The target was the carbohydrate ABC transporter ATP-binding protein (CUT1 family) from Paenibacillus.

Target sequence: MTISLRDIQFKFGGKVVLERLSYHFTEGIYLISGESGSGKTTLLNLIKGFVHADTGEMERTGSISYMMQETMLFSNLTVLENYSLKYALYHEMNLEECKAMLLQEMKLIGLPEDLLTMKVSSLSGGQKRKLEVLLISCDSSDVILLDEPVANLDKVSIQQMATYIENHWSDEKTVIISSHSEIVFKGQVQRLVLEEKKLRSAH

Starting minibinder: MSEEDYSKILYKLFKRLKELLIEAIDEGDFDLVEEVAEAMIEIIRAMSNEEELLRNGPKIIEKIKKTIEEIEEKLKQ

Computed backbone of the complex, before any changes:
């Protein structure tokens, strides 16, 4: 599964946000750093197809799941109910399998079991962020885009999130993560920086 | 009728609500998205309780069918 960008230019309101941007993504975890406003979200939106480059070309294969910076949680529904709705979009509905999967995933990402029946409105910001990642992990896309998945999380939650991402979406997937915060992964991660409207390796 | 028969009917209604959820999301009608989601959750709860389904299956099915009709009408506007 690959995503190839060639000489991409993107303008917003006449302002150049990306300029002659080229990169080839393959399987693995990619961490894109850069300051707020550097164009990380724009790049993910381009890859997803929500916006189109002014010039340049993009080729992509496979399906794409995208955790956007703004959440889409149903605050009046429980954790289980939010997960069940997302699960039902991609799987045949089997409530026992759905609940069992969610409980397993909650343990892996560090969400306490007793949150299962709580309304999302009662969750902390960090707990909501973890739930959002679990909703994305419900589907079987080839490419996973995560926009600021650890924004405003404490160190413990960042580490739980990093461990979950690395273990859940292993070498078979292309995982592209935007973050202005440091994230430490145990395995190999391709580190990129978005600066001066271009994307380049940072090791 | 058996619980299996009620479950089959509810499963078909659930699949219809899935289509409506996607449509409501595509139109950006977030109040309607929540309405569809709540109806889907009612089915999930009903299908998880065999005794309730056997006892109240017809009432539950009728309620969901009416809810689907109301949602479909809102989407045509």
């Amino acid at each position: 599964m690959t995503i190839s960008l060639r000489d991409i230019q993107f303008k917003f309101g006449g302002k150049v946000v990306l300029e002659r941007l080229s990169y080839h993504f393959t399987e693995g975890i990619y961490l894109i750093s850069g300051e707020s406003g550097s164009g990380k979200t724009t790049l993910l939106n381009l890859i997803k197809g929500f916006v189109h480059a002014d010039t340049g070309e993009m080729e992509r294969t496979g399906s794409i799941s995208y955790m956007m910076q703004e959440t889409m949680l149903f605050s009046n529904l429980t954790v289980l109910e939010n997960y069940s709705l997302k699960y039902a979009l991609y799987h045949e509905m089997n409530l026992e399998e759905c609940k069992a999967m969610l409980l397993q995933e909650m343990k892996l990402i560090g969400l306490p079991e007793d949150l299962l029946t709580m309304k999302v409105s009662s969750l902390s910001g960090g707990q909501k962020r973890k739930l959002e990642v679990l909703l994305i992990s419900c589907d079987s896309s080839d490419v996973i885009l995560l926009d600021e998945p650890v924004a405003n999380l404490d160190k413990v939650s960042i580490q739980q999130m990093a461990t979950y991402i690395e273990n859940h979406w292993s070498d078979e997937k292309t995982v592209i993560i935007s973050s202005h915060s440091e994230i430490v992964f145990k395995g190999q991660v391709q580190r990129l920086v978005l600066e001066e409207k271009k994307l380049r390796s940072a090791h | 009728m058996s619980e299996e028969d009620y479950s089959k009917i509810l499963y078909k209604l659930f699949k219809r609500l899935k289509e409506l959820l996607i449509e409501a999301i595509d139109e950006g009608d977030f109040d309607l998205v929540e309405e569809v989601a709540e109806a889907m959750i009612e089915i999930i709860r009903a299908m998880s309780n065999e005794e309730e389904l056997l006892r109240n299956g017809p009432k539950i099915i009728e309620k969901i069918k009416k809810t689907i009709e109301e949602i479909e009408e809102k989407l045509k506007q």

Nothing was measured at the bench: all structures and outcomes here are computed predictions.

E34→D + A37→F likely made the binder looser than the starting design. On the binder's second helix, E34 had hydrogen-bonded to target N76 and A37 had sat against target F74. The mutant could not be placed reliably, so I could only infer that aspartate fell short of its partner, or that phenylalanine crowded a space suited to a methyl group.

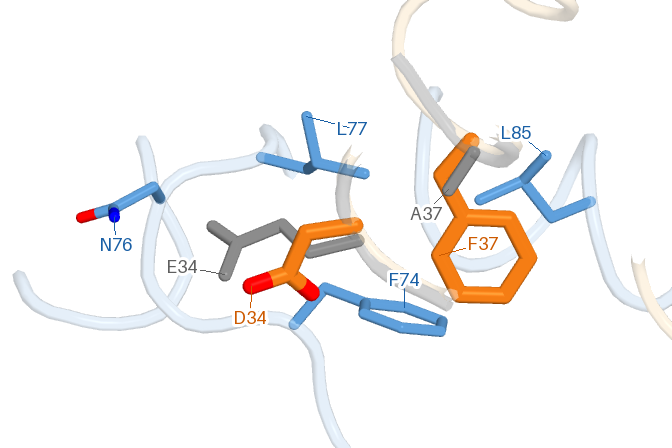
A37→F and E34→D laid onto the starting pose near target F74, N76, L77 and L85, with old side chains gray, new ones orange and target residues blue. Only one of the repeated predictions is pictured each time, with dashes for its possible hydrogen bonds; the text goes by what most predictions agree on, which may be fewer bonds.

Modelling of K18→F + I41→V + R45→Y + S48→N placed it far above the starting design. Y45 traded arginine's salt bridge with target E81 for a hydrogen bond and lay against target E81 and L95. N48 kept serine's contact with target L95, bonded to its backbone and reached neighbouring N94. V41 added target L77 to its partners, while F18 stayed on target L89 but gave up lysine's bond to the target backbone at A88. The closer fit around target L95 plausibly helped, though no swap was isolated. This mutant became the working design.

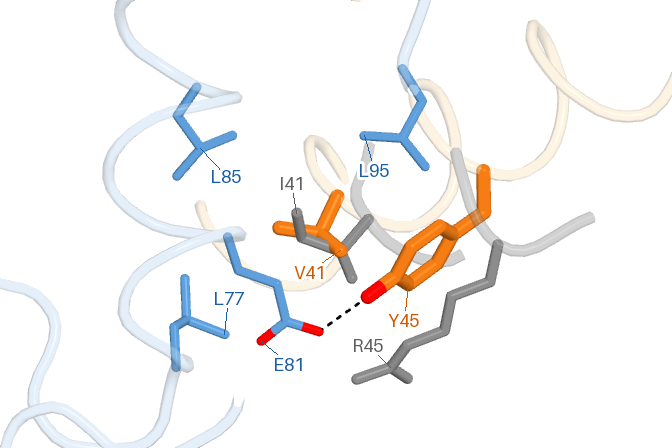
I41→V and R45→Y beside target L77, E81, L85 and L95.

The predicted interaction between the target and the Y11→L + V33→L + M40→I + V41→A mutant suffered badly, and no dependable pose emerged. Y11 had bonded to the backbone of target A88, which a leucine side chain cannot do. V33 had touched target F74, and M40 and V41 had covered target L85, so reshaping them together may also have spoiled the hydrophobic fit.

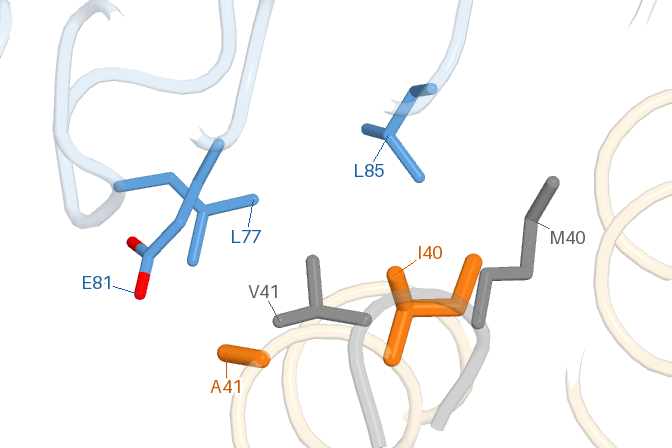
V41→A and M40→I with target L77, E81 and L85.

Once M47→I + E50→P was made, the binder was expected to grip much more tightly than the working design. M47 had only grazed target M93, whereas I47 settled against it. The binder's Y11 and F14 closed in on the same methionine and N48 bonded to its backbone, although I44 let go of it. Position 50 made no lasting contact in either form, but proline might have steadied the start of the third helix. Both swaps were carried forward.

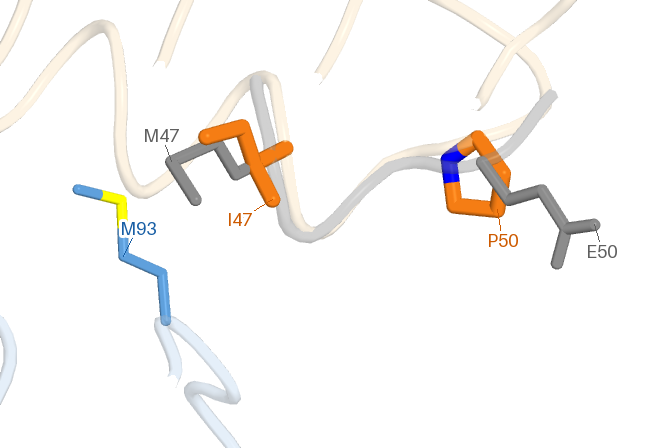
M47→I and E50→P, shown with target M93.

The binder bearing F18→V + E34→M underperformed the working design in the prediction. The short valine hardly reached target L89, where the ring had rested, and binder F14 slipped off target L85. M34 touched target F74 and N76, but lacked the hydrogen bond that glutamate had been making to the target backbone at S75. Either the thinner packing or the missing bond could have been responsible.

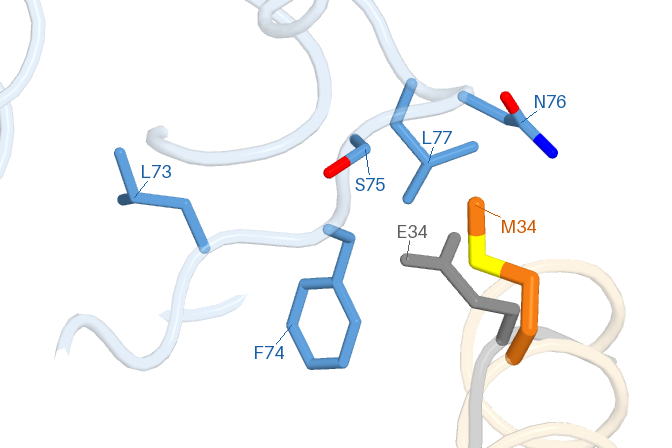
E34→M against the target stretch from L73 to L77.

When F14→W + V33→A + E34→R + I44→V was applied, the modelled hold on the target weakened sharply, leaving no trustworthy pose. F14 had fitted among target L85, A88 and M93, where tryptophan may have been too large. Arginine reversed the charge at 34, and the other swaps trimmed side chains that had met target F74, S84 and L85. I could not divide the blame.

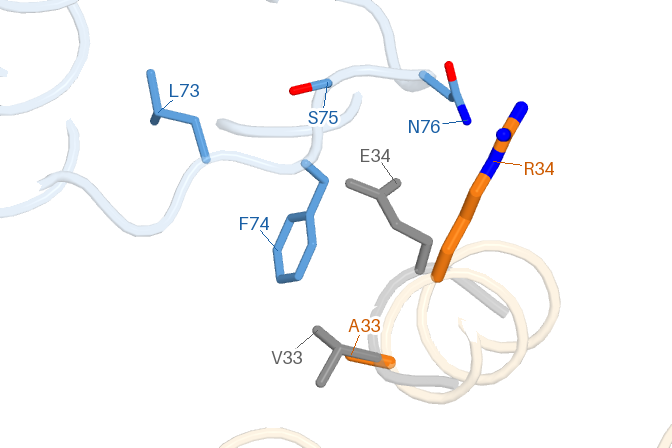
E34→R and V33→A laid onto the working design's pose, by target L73, F74, S75 and N76.

L21→I + M40→I likely made for a far looser binder than the working design. Both isoleucines kept the old partners, target F74 and L85 respectively, so the local contacts did not explain it. The losses lay elsewhere: binder Y11 and F14 left target M93, and F14 also left target L85. Perhaps branching so near the backbone altered how the binder's helices sat together.

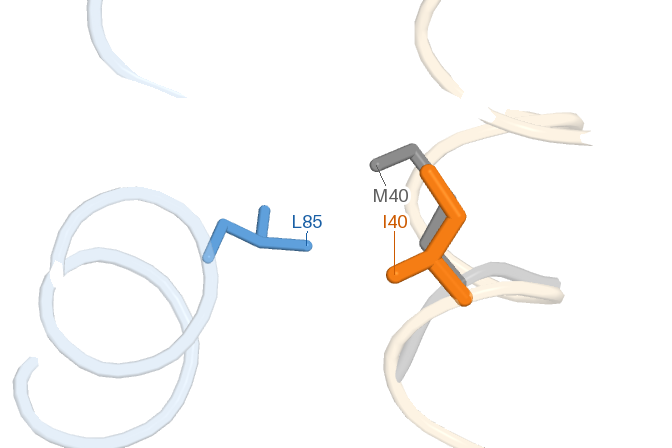
M40→I next to target L85.

The calculation for F14→L + E34→M put it far below the working design, without a credible docked arrangement. Leucine offered less surface than the ring that had spanned target L85, A88 and M93, and methionine removed the carboxylate that had bonded to target S75. E34→M had also appeared in a milder loss, which cast some suspicion on the swap at 14.

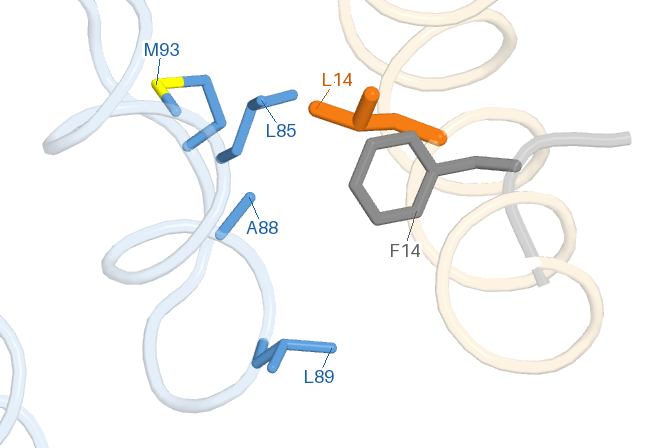
F14→L among target L85, A88, L89 and M93.

For the F18→W + E34→Q mutant, the computed interaction with the target suffered. Tryptophan leaned on target L89 as phenylalanine had. Glutamine, though close to glutamate in shape, lost both target F74 and the backbone bond to target S75, and simply rested against target N76. That hinted that the carboxylate itself mattered, perhaps as the stronger hydrogen-bond acceptor.

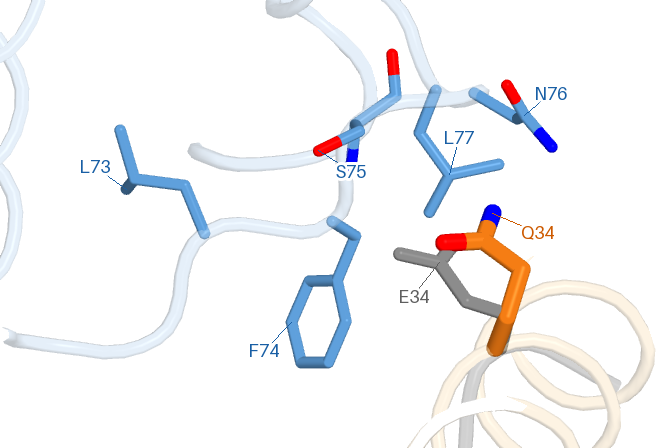
E34→Q alongside target F74, S75, N76 and their neighbours.

With F14→L + E34→P in place, the binder was predicted to grip far more loosely than the working design, and its position on the target became uncertain. The ring facing target L85, A88 and M93 was gone again. Proline could not replace glutamate's bond to target S75, and within the second helix it probably disturbed the binder's own backbone too.

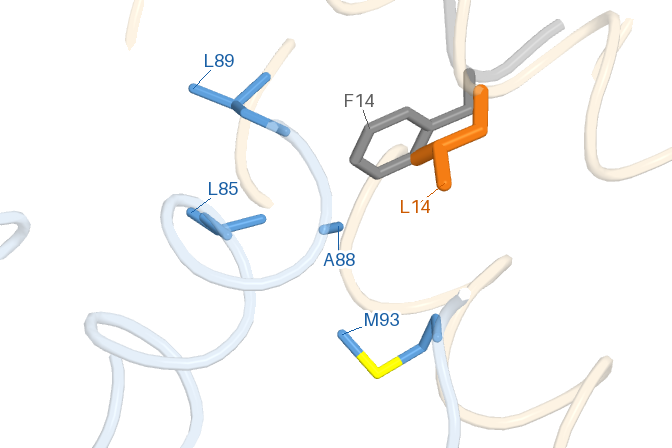
F14→L facing target L85, A88, L89 and M93.

The binder carrying F30→R + E34→K fell well short of the working design in the model, which found no convincing pose. F30 had made a nonpolar contact with target M72, and E34 had held target F74 and S75. Putting positive charges against this largely hydrophobic stretch of loop presumably cost both packing and hydrogen bonding.

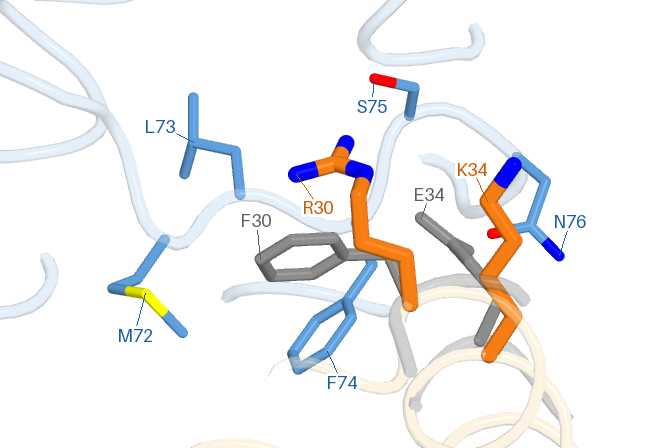
E34→K and F30→R along the target loop from M72 to N76.

On applying E3→K + Y45→K, contact with the target was expected to weaken greatly. Position 3 had no stable partner before or after. K45 might have been attracted to target E81, yet it only brushed that residue, and the tyrosine's hydrogen bond and its contact with target L95 disappeared. Binder F14, I47 and N48 also lost target M93, suggesting that the ring had helped seat this whole end of the interface.

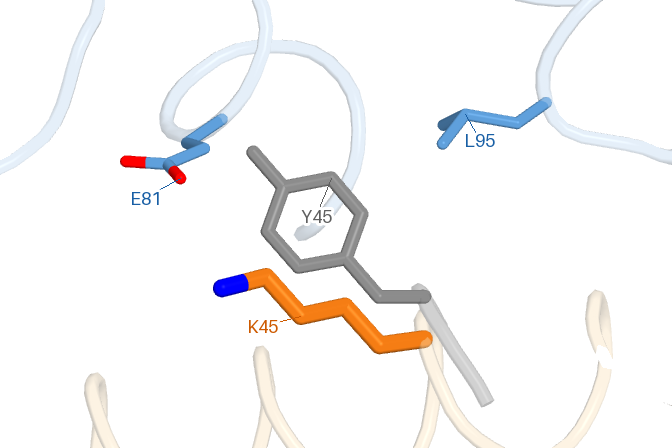
Y45→K with target E81 and L95.

Y45→K + I47→L likely left the binder much looser than the working design. Lysine again scarcely met target E81. L47 still touched target M93, but binder N48 lost its bond to that residue's backbone and its contact with target N94. Seeing Y45→K in another large loss pointed to the missing tyrosine, without clearing the leucine.

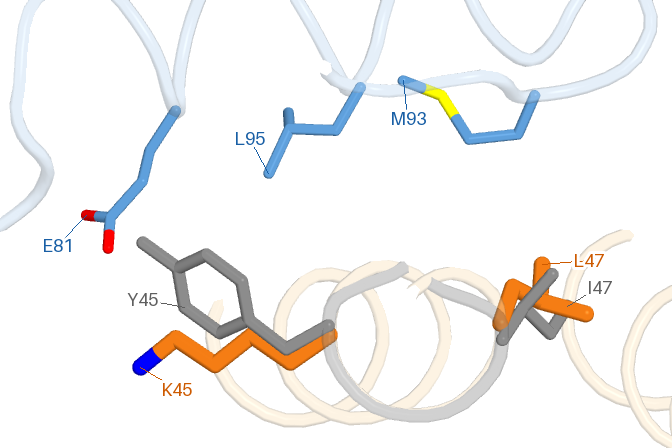
Y45→K and I47→L near target E81, M93 and L95.

Modelling ranked Y11→F + L21→F + M40→R + N48→Y far beneath the working design and could not settle on a pose. Arginine brought a charge to where methionine had covered target L85, and a bulky tyrosine replaced the amide that had bonded to the target backbone at M93 and L95. Either looked costly, though the new phenylalanines, at positions that had met target M93 and F74, may have contributed.

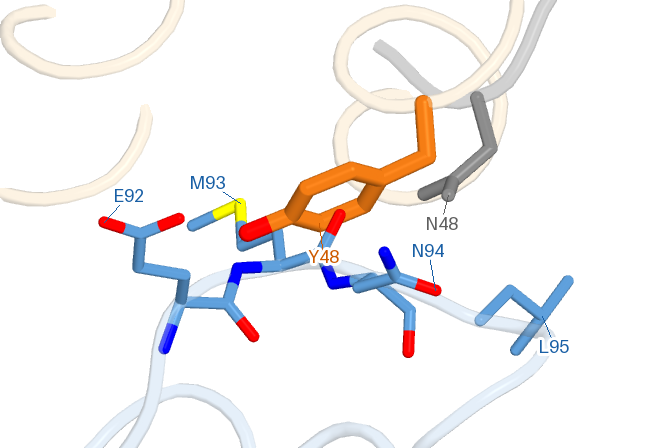
N48→Y laid onto the working design's pose, beside target E92, M93, N94 and L95.

The modelled interaction of the E38→R + Y45→F mutant with the target suffered. E38 had only skimmed target N76 and L77, whereas arginine bonded to the backbone of the former, lay against the latter and formed a salt bridge with target E81. F45 kept the ring's packing but lost the hydrogen bond to target E81, and binder F14 came off target L85. Those losses may have outweighed arginine's new contacts.

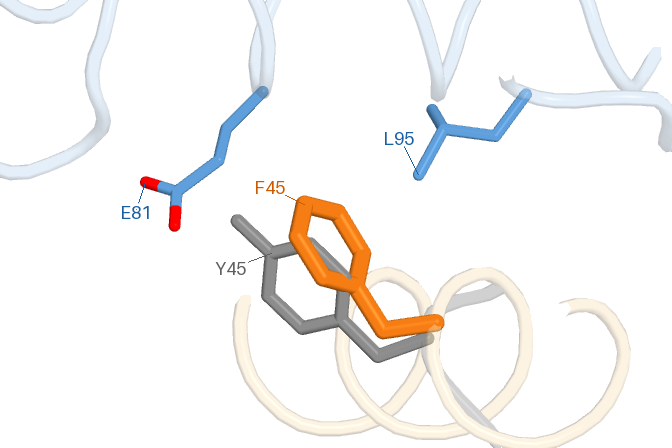
Y45→F beside target E81 and L95.

After E27→V + P58→D, the binder was expected to grip about as tightly as the working design. Neither position engaged the target consistently in either form, which probably explained the indifference. The swaps were not kept.

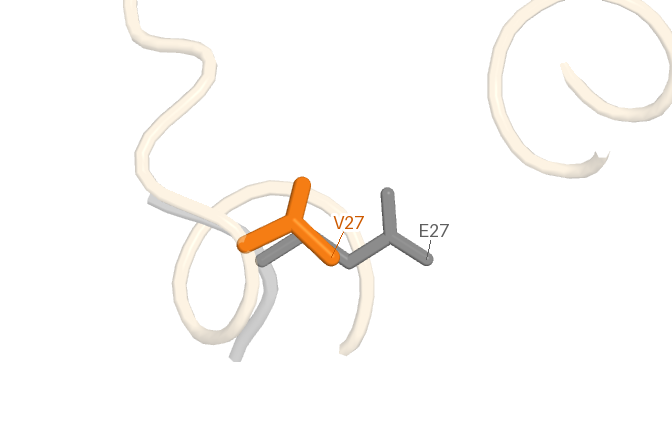
E27→V, with no target residue near enough to draw.

The binder bearing F18→Q + V33→A was predicted to outperform the working design. Glutamine still lay against target L89, so that contact did not need a ring. A33 only grazed target M72 and F74, where valine had pressed on F74, and neighbouring E34 moved its hydrogen bonding from target S75 to both the side chain and backbone of target N76. The smaller residue may have let the glutamate settle better, but the swaps were not separated. Both were kept.

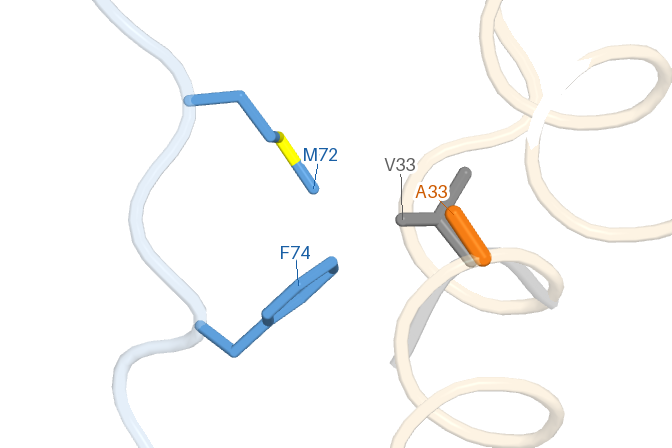
V33→A near target M72 and F74.

That mutant was the best overall, with predicted binding far better than at the start. Relative to the starting sequence it carried K18→Q + V33→A + I41→V + R45→Y + M47→I + S48→N + E50→P.

Final sequence: MSEEDYSKILYKLFKRLQELLIEAIDEGDFDLAEEVAEAMVEIIYAINNPEELLRNGPKIIEKIKKTIEEIEEKLKQ

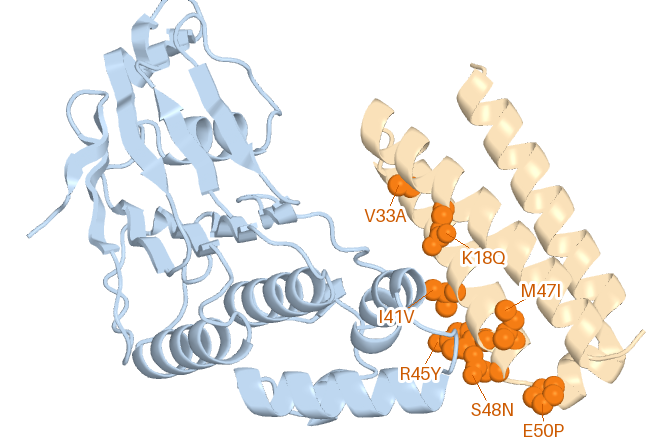
The final complex, with the target pale blue, the binder pale orange and side chains that differ from the start as orange spheres.

Taken together, the predictions favored a closely fitted hydrophobic face with hydrogen bonds to the target's loops at either end, although swaps always came in groups and each preference remained an inference. In the middle, binder M40, V41 and I44 covered target L85. Binder Y11, F14 and I47 gathered around target M93, with phenylalanine apparently the best size of those tried at 14. Beside them, the model favored tyrosine at 45, offering a ring to target L95 and a hydroxyl to target E81, and asparagine at 48 to bond to the target backbone. At the other end it favored nonpolar L21, F30 and A37 against target M72 and F74, and glutamate at 34 for target N76, accompanied by a small alanine at 33. Glutamine at 18 sufficed for target L89.

The predictions argued against replacing E34, since every mutant that did so lost ground, and against lysine at 45, isoleucine at 40, charges at the nonpolar positions 30 and 40, and large rings at 37 or 48.